The residue that stands out at this site is a tyrosine, with its broad aromatic ring, on a helix of a glutaredoxin from a Cytophagales bacterium. That glutaredoxin is the target, and the binder is a 69-residue helical miniprotein.

Target sequence: MKFHPNELFFIYDASSTYSRQTLAYAYTFTKHVQAHEVQKDPFTTTLWREILNRLNCSAKDLLNRAHKDYQGVIAGGSYDEEAWLHILTHNAHLIRYPIAIFGKKAVLCKSPTDIQKLRPAKPKVETQWA

Starting binder: SSDEAIRIVLEYLGEISVTDPEEFRRLAEAFLKVAREKREVAKKFIEAGKGGEPAMRKILKMLEEVVNQ

In silico complex, binder last:
């Protein structure tokens, strides 16, 4: 399981209406979608680390703290960054929002249209004029 | 899989065609634009939706009309 530069890598929870909505918007973004349901496609810690690096956030920040499994098993503990990565890897069903990766960028889809942030940015300054 | 994700999207569109017509209109318009530009994507949706739930019929008919132009 790996990223392809012209393909959208999309991570979602099929039981969530919000995630299904965001998946529908993903198919309007590009013709090439590699969709992964979190409960069916387990990821390695290496892959999660690559995802977190592109998101520029911690593993802790991906988790839904309101989820009963979080409150029952994880809440109240003290963990370092590697332990949080391990928790995420073994509890990926606890992610709060869909995650989309395209090229070297990733977005945490807090809104169904956040996927549009993955479009290539226009240059802010034309280097040929500077 | 790809086919399962496509069926999930079609089921969602079918559901909101009744429960949230305004959202259905926005997403259907986006899908029809894709269908006009990239007929192969539309054909994958139509194929994945064959034998599916009746709720999908509205969006599938719209896609078929575009592909068959």

All structures and outcomes here are computed, with the predicted interface judged in place of a measurement. Each mutant carries one or two binder swaps and is compared with the incumbent, the best design so far.

## Mutant 1: L27R

Leu27, on the binder's second helix, has no consistent target contact in the starting model. Swapping in arginine is predicted to leave a far weaker binder, so the starting design stays. The mutant has no reliable placement on the target. A long, charged side chain may suit this spot poorly, but there are no contacts to confirm that.

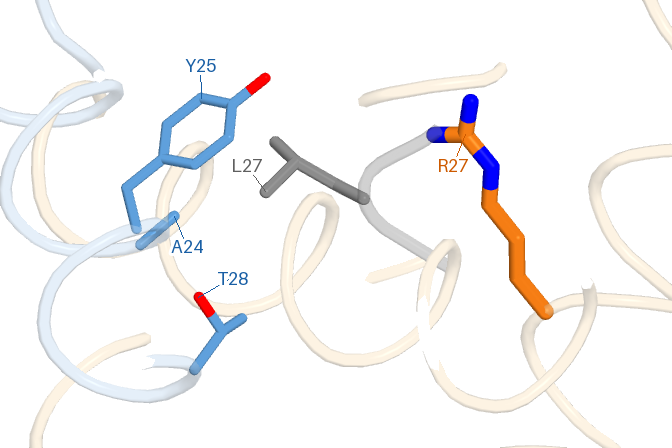
L27R laid onto the earlier pose near target Ala24, Tyr25 and Thr28, with the old side chain gray, the new one orange and target residues blue. Throughout, dashed lines are the polar contacts of just the one model drawn; the text goes by what most predictions agree on, which may be fewer bonds.

## Mutant 2: E4I/Y12H

Glu4 and Tyr12 sit on the binder's first helix, neither in steady contact with the target. For predicted binding, E4I/Y12H is far inferior to the incumbent. The model cannot settle on a complex, and either swap could be responsible.

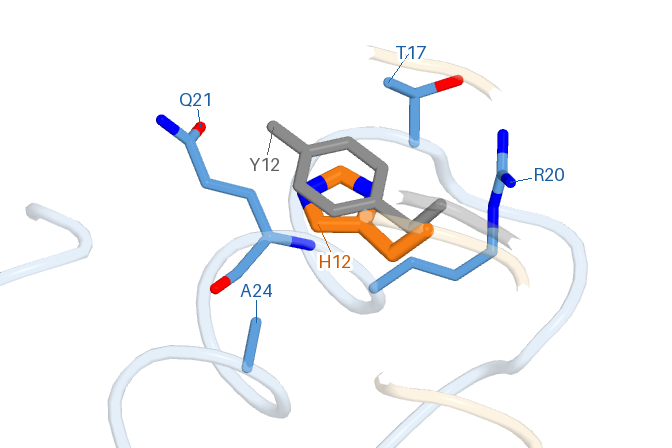
Y12H laid onto the earlier pose, with target Thr17, Arg20, Gln21 and Ala24.

## Mutant 3: G14A

Gly14, also on the binder's first helix, makes no lasting target contact. The predicted effect of G14A on binding is favorable, and it becomes the incumbent. Ala14 stays clear of the target too, but the binder shifts and its Val34 now rests against target Thr28. Alanine favors a helix more than glycine does, so a steadier helix is a plausible cause.

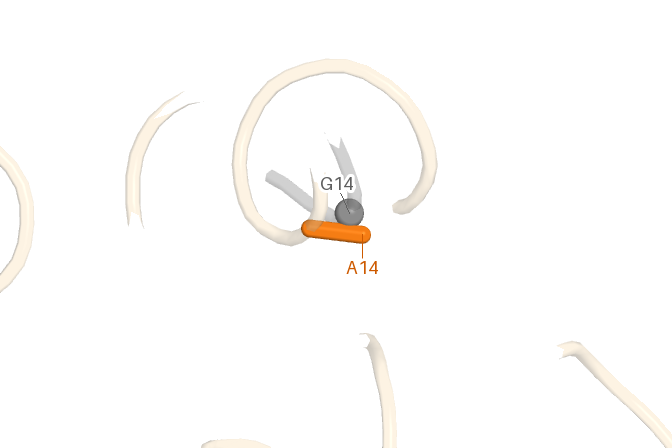
G14A, with no target residue near enough to draw.

## Mutant 4: L27Y

In the new incumbent, binder Leu27 lies against target Ala24 and Tyr25. Swapping in tyrosine is expected to weaken binding greatly, and leucine stays. No dependable pose emerges. A rigid ring with a polar tip probably fits this stretch of target helix less well than leucine does.

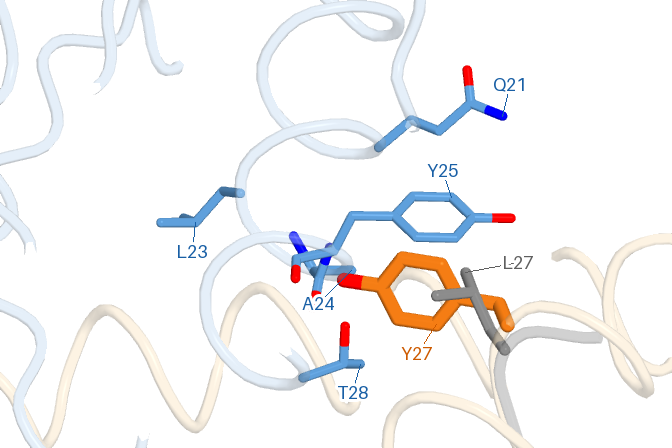
L27Y laid onto the earlier pose, with target Gln21, Leu23, Ala24, Tyr25 and Thr28.

## Mutant 5: A5I/A30V

Binder Ala5, on the first helix, touches target Tyr27, while binder Ala30, on the second, touches target Thr28. The pair comes out far below the incumbent in predicted binding, with no trustworthy docking. Both new residues are beta-branched, which adds bulk near the backbone and suits helices less well, but their effects cannot be separated.

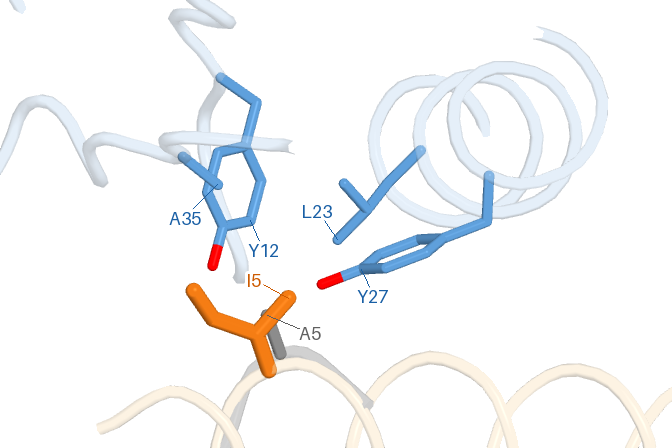
A5I with target Tyr12, Leu23, Tyr27 and Ala35.

## Mutant 6: F31L/R39K

Phe31, on the binder's second helix, contacts target Ala24, Tyr27 and Thr28. Arg39, on its third, has no regular partner on the target. The computed effect on binding is strongly favorable, and both swaps are carried forward.

Leu31 only grazes target Tyr27 and Thr28, and Lys39 stays off the interface. Elsewhere, binder Ala5 reaches target Tyr12, binder Val34 reaches target Lys31, and binder Lys38 reaches target His32, although binder Glu23 loses its hydrogen bond to target Gln21. Removing the ring may let the helices seat better, but neither swap is tested alone.

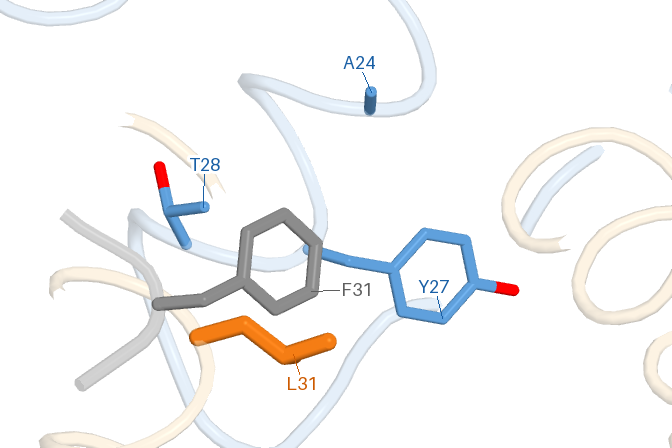
F31L with target Ala24, Tyr27 and Thr28.

## Mutant 7: V34A

Val34, on the binder's second helix, leans on target Thr28 and Lys31. Swapping in alanine should, by the prediction, leave a much weaker binder, so valine stays.

Ala34 keeps only target Thr28, and the pose moves. The binder's first helix suffers as well: its Ala5, Ile8 and Tyr12 lose target Tyr12, Leu23 and Ala24, respectively. Valine seems to act as a prop that sets the angle of the whole binder.

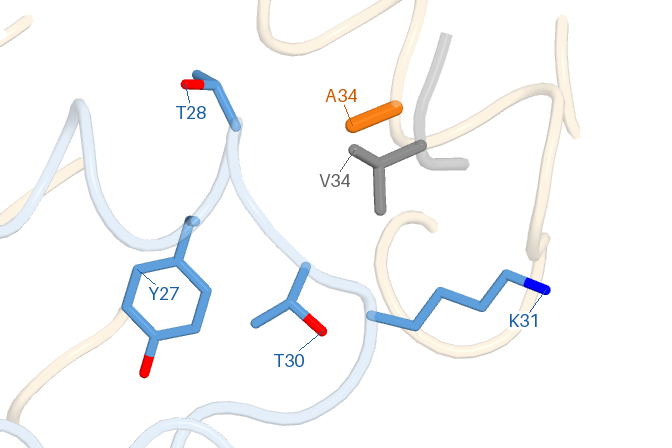
V34A with target Tyr27, Thr28, Thr30 and Lys31.

## Mutant 8: E4P/K38D

Binder Glu4 now forms a salt bridge with target Lys40. Binder Lys38, in the loop after the second helix, lies against target Lys31 and His32. In modelled binding, E4P/K38D is superior to the incumbent and replaces it.

Pro4 gives up the salt bridge and has no steady contact. Asp38 leaves target His32 but still touches target Lys31, now forming a salt bridge with it, and binder Glu23 regains its hydrogen bond to target Gln21. Replacing a like charge with an opposite one could help, and proline is often tolerated in a helix's first turn, but the gain belongs to the pair.

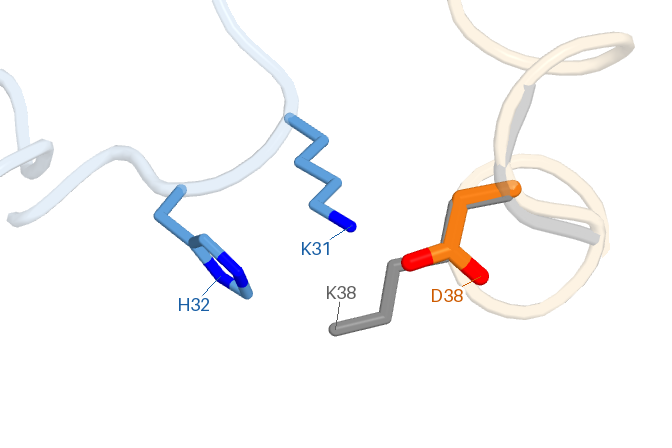
K38D with target Lys31 and His32.

## Mutant 9: I6W

Ile6, on the binder's first helix, rests on target Tyr27. The predicted effect of I6W is unfavorable, and it is dropped. Trp6 still reaches that tyrosine, but neighboring binder Ala5 loses target Tyr12 and Leu23. The large indole probably nudges this end of the helix away.

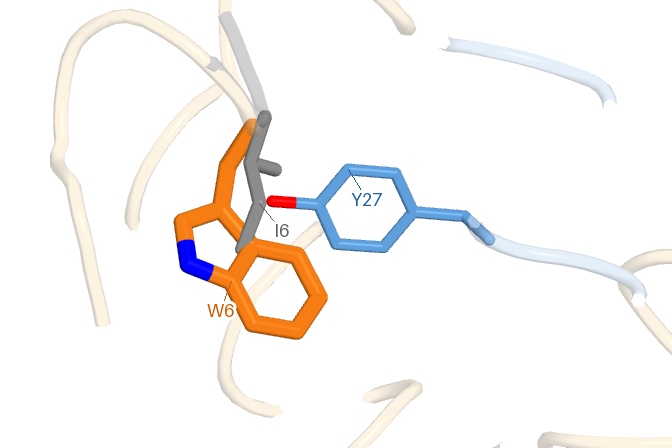
I6W with target Tyr27.

## Mutant 10: A30L

Binder Ala30 sits against target Thr28. Swapping in leucine is predicted to leave an about equally good binder, so the incumbent stands. Leu30 keeps target Thr28 and adds target Tyr25. There appears to be spare room here, though filling it brings no clear benefit.

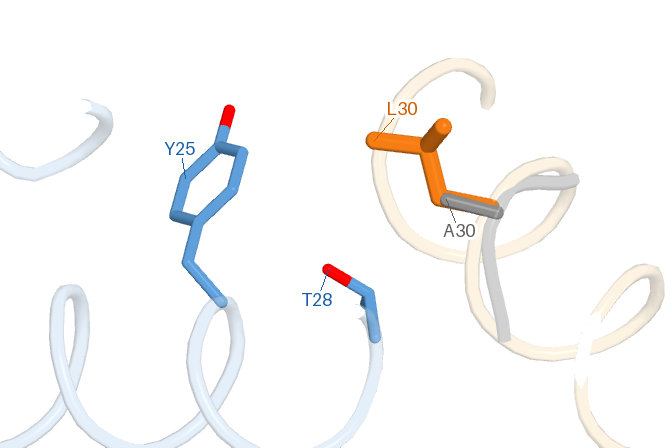
A30L with target Tyr25 and Thr28.

## Mutant 11: Y12R/E23D

Binder Tyr12 covers target Gln21 and Ala24. Glu23, on the binder's second helix, hydrogen-bonds to target Gln21 and Tyr25 and lies against the latter's side. This mutant is far inferior to the incumbent in predicted binding, and its placement is uncertain. Arginine trades a flat ring for a charge near target Arg20, and aspartate shortens the acid's reach, so either could be at fault.

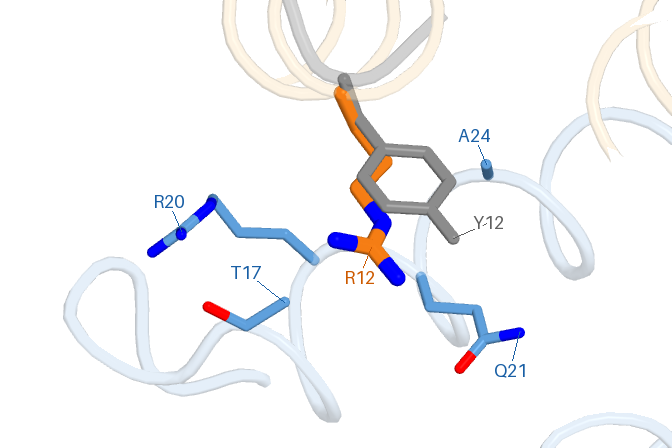
Y12R laid onto the earlier pose, with target Thr17, Arg20, Gln21 and Ala24.

## Mutant 12: A5Y/L27M

Binder Ala5 nestles among target Tyr12, Leu23 and Tyr27, and binder Leu27 meets target Ala24 and Tyr25. The computed effect is strongly unfavorable, with no credible complex, and neither swap is kept. Tyrosine may overfill the space alanine occupies, and flexible methionine may fit less snugly than leucine.

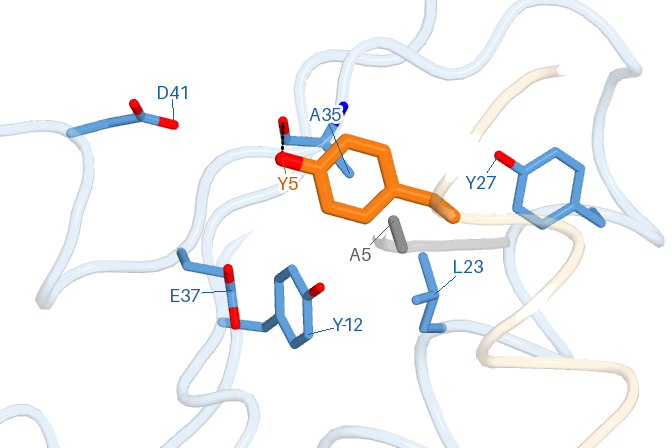
A5Y with target Tyr12, Leu23, Tyr27, Ala35, Glu37 and Asp41.

## Mutant 13: V9Y/L27I

Val9, on the binder's first helix, fits against target Leu23, Ala24 and Tyr27, while binder Leu27 adjoins target Ala24 and Tyr25. Swapping in V9Y/L27I is expected to give a far weaker binder, so the incumbent holds. The model finds no convincing pose. Both positions meet the same small target alanine, where added bulk or altered branching could spoil a close fit.

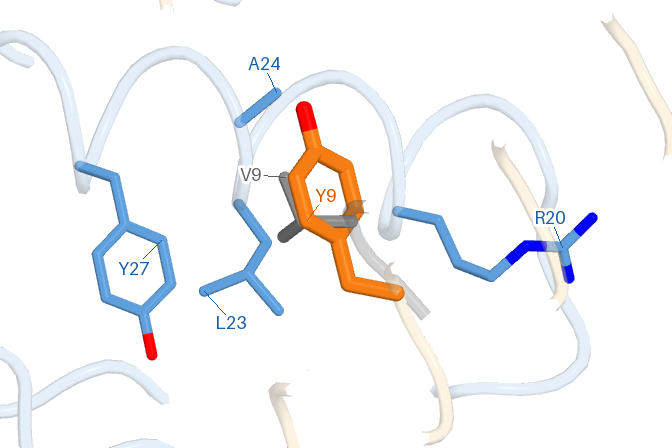
V9Y with target Arg20, Leu23, Ala24 and Tyr27.

## Mutant 14: I8F/L27Y

Ile8, on the binder's first helix, touches target Tyr12, Arg20 and Leu23, and binder Leu27 still touches target Ala24 and Tyr25. Predicted binding falls far below the incumbent's, without a reliable pose. L27Y did the same alone on an earlier design, so this says little about phenylalanine at binder position 8.

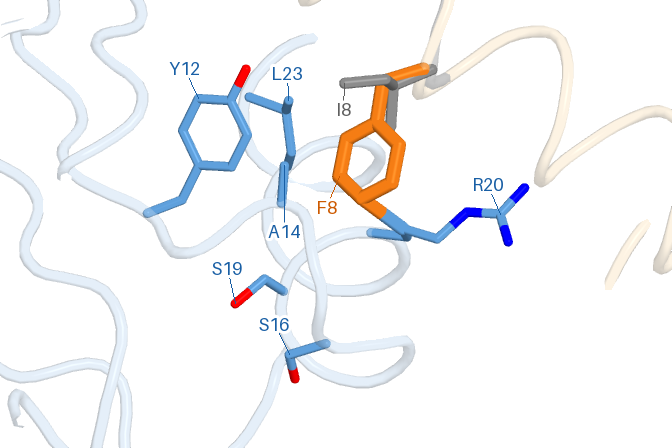
I8F with target Tyr12, Ala14, Ser16, Ser19, Arg20 and Leu23.

## Mutant 15: V9E/L31M

Binder Val9 contacts target Leu23, Ala24 and Tyr27, whereas binder Leu31 just brushes target Tyr27 and Thr28. The modelled effect is very unfavorable, and both swaps are dropped. No well-defined complex results. Burying a carboxylate against a nonpolar patch is the likelier problem, though methionine is not cleared.

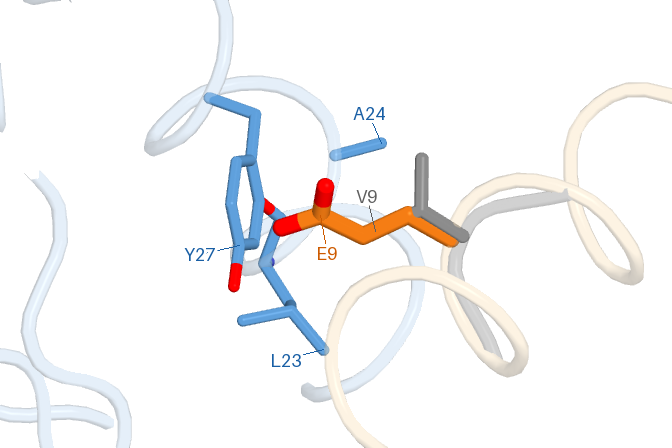
V9E laid onto the earlier pose, with target Leu23, Ala24 and Tyr27.

## Mutant 16: D38H

Binder Asp38 lies against target Lys31 and forms a salt bridge with it. Swapping in histidine leaves predicted binding about the same, so aspartate stays. His38 keeps the contact without the charge pairing, and binder Glu40 forms a salt bridge with that lysine instead. The neighboring acid may be compensating.

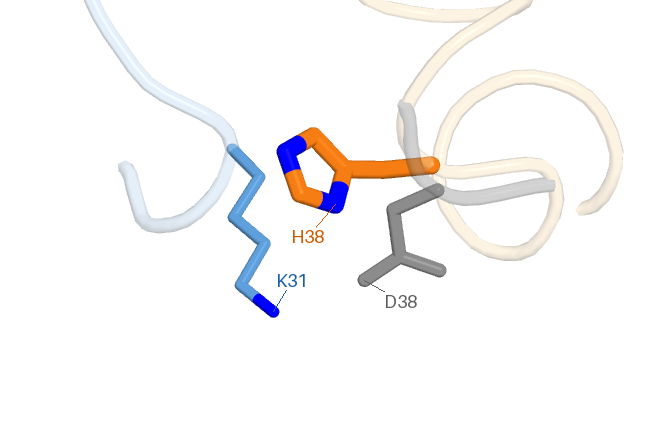
D38H with target Lys31.

## Mutant 17: V9N/A30R

Binder Val9 sits on target Leu23, Ala24 and Tyr27, and binder Ala30 on target Thr28. For expected binding, the mutant is far inferior to the incumbent, and it cannot be placed with confidence. Asparagine's amide would be poorly satisfied on that greasy patch, but arginine's bulk and charge could also contribute.

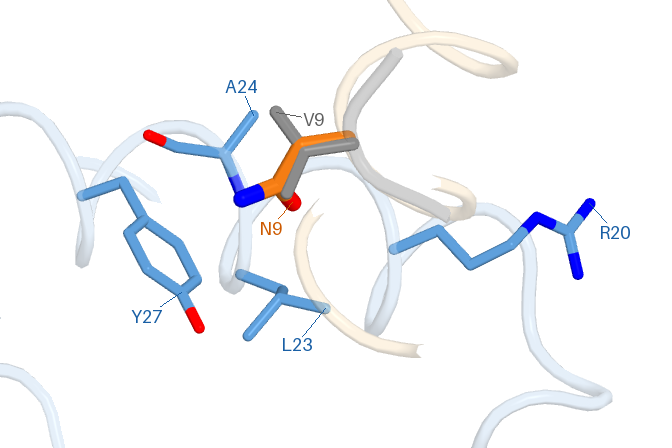
V9N laid onto the earlier pose, with target Arg20, Leu23, Ala24 and Tyr27.

## Mutant 18: S2N

Ser2, at the start of the binder's first helix, has no persistent target contact. The predicted effect of S2N is neutral, and it is not adopted. Asn2 has no such contact either. Binder Glu23 loses its hydrogen bond to target Gln21, suggesting that this bond matters little.

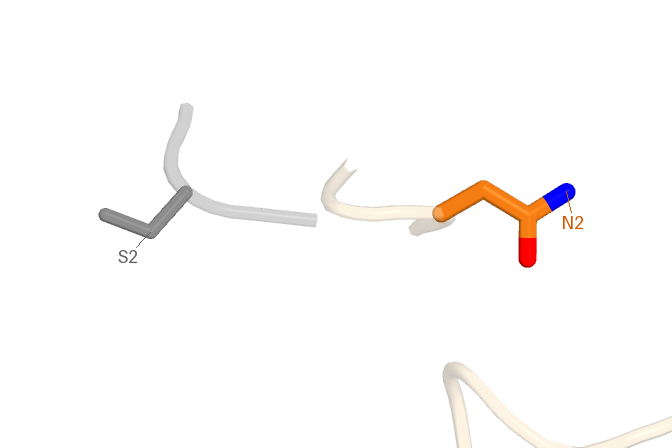
S2N, with the old binder laid onto the new pose and no target residue near enough to draw.

## Mutant 19: A5W/V9T

Binder Ala5 contacts target Tyr12, Leu23 and Tyr27, and binder Val9 contacts target Leu23, Ala24 and Tyr27. Swapping in A5W/V9T is predicted to leave a far weaker binder, with no settled pose, and the incumbent stays. Tryptophan probably crowds the site, while threonine keeps valine's shape but brings a hydroxyl to a nonpolar surface.

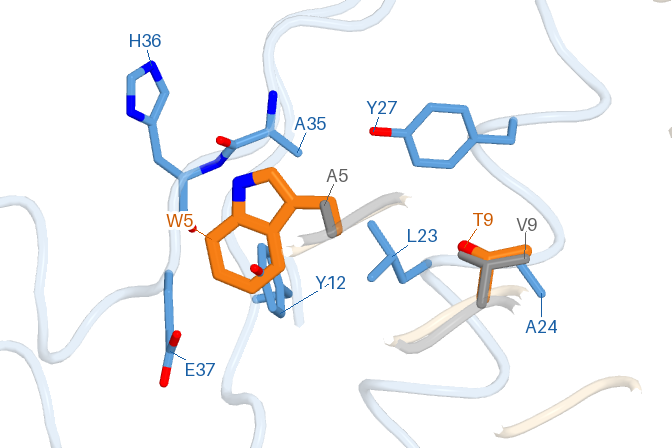
A5W/V9T laid onto the earlier pose, with target Tyr12, Leu23, Ala24, Tyr27, Ala35, His36 and Glu37.

## What the predictions favor

The best design is mutant 8, carrying E4P/G14A/F31L/K38D/R39K. It has a confidently modelled interface and is predicted to bind far better than the start.

Final binder: SSDPAIRIVLEYLAEISVTDPEEFRRLAEALLKVAREDKEVAKKFIEAGKGGEPAMRKILKMLEEVVNQ

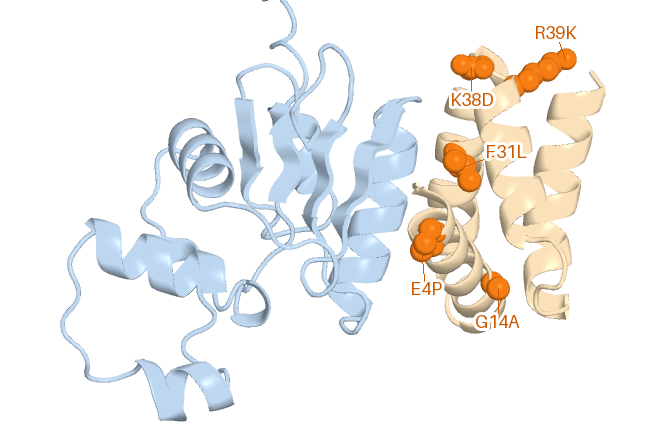
The final complex, with the target pale blue, the binder pale orange and side chains that differ from the start as orange spheres.

The predictions favor compact nonpolar side chains against the target helix bearing Leu23, Ala24, Tyr25, Tyr27 and Thr28. The standout tyrosine, target Tyr27, is met by binder Ala5, Ile6, Val9 and Phe45. Binder Ile8 and Tyr12 extend the coverage toward target Arg20 and Gln21. On the binder's second helix, single swaps support leucine at 27 and valine at 34, while position 30 accepts alanine or leucine.

The polar edges look more forgiving. Binder Glu23 hydrogen-bonds to target Gln21 and Tyr25, though the Gln21 bond seems dispensable. Target Lys31, flanked by binder Val34 and Val41, pairs with a binder acid at either 38 or 40. Away from the interface, alanine is preferred to glycine at binder position 14.

The predictions argue against tryptophan at binder position 6, tyrosine or arginine at 27, and trimming Val34 to alanine. Enlarging binder Ala5, or making Val9 polar or aromatic, also looks risky, although those swaps only ever appear alongside another.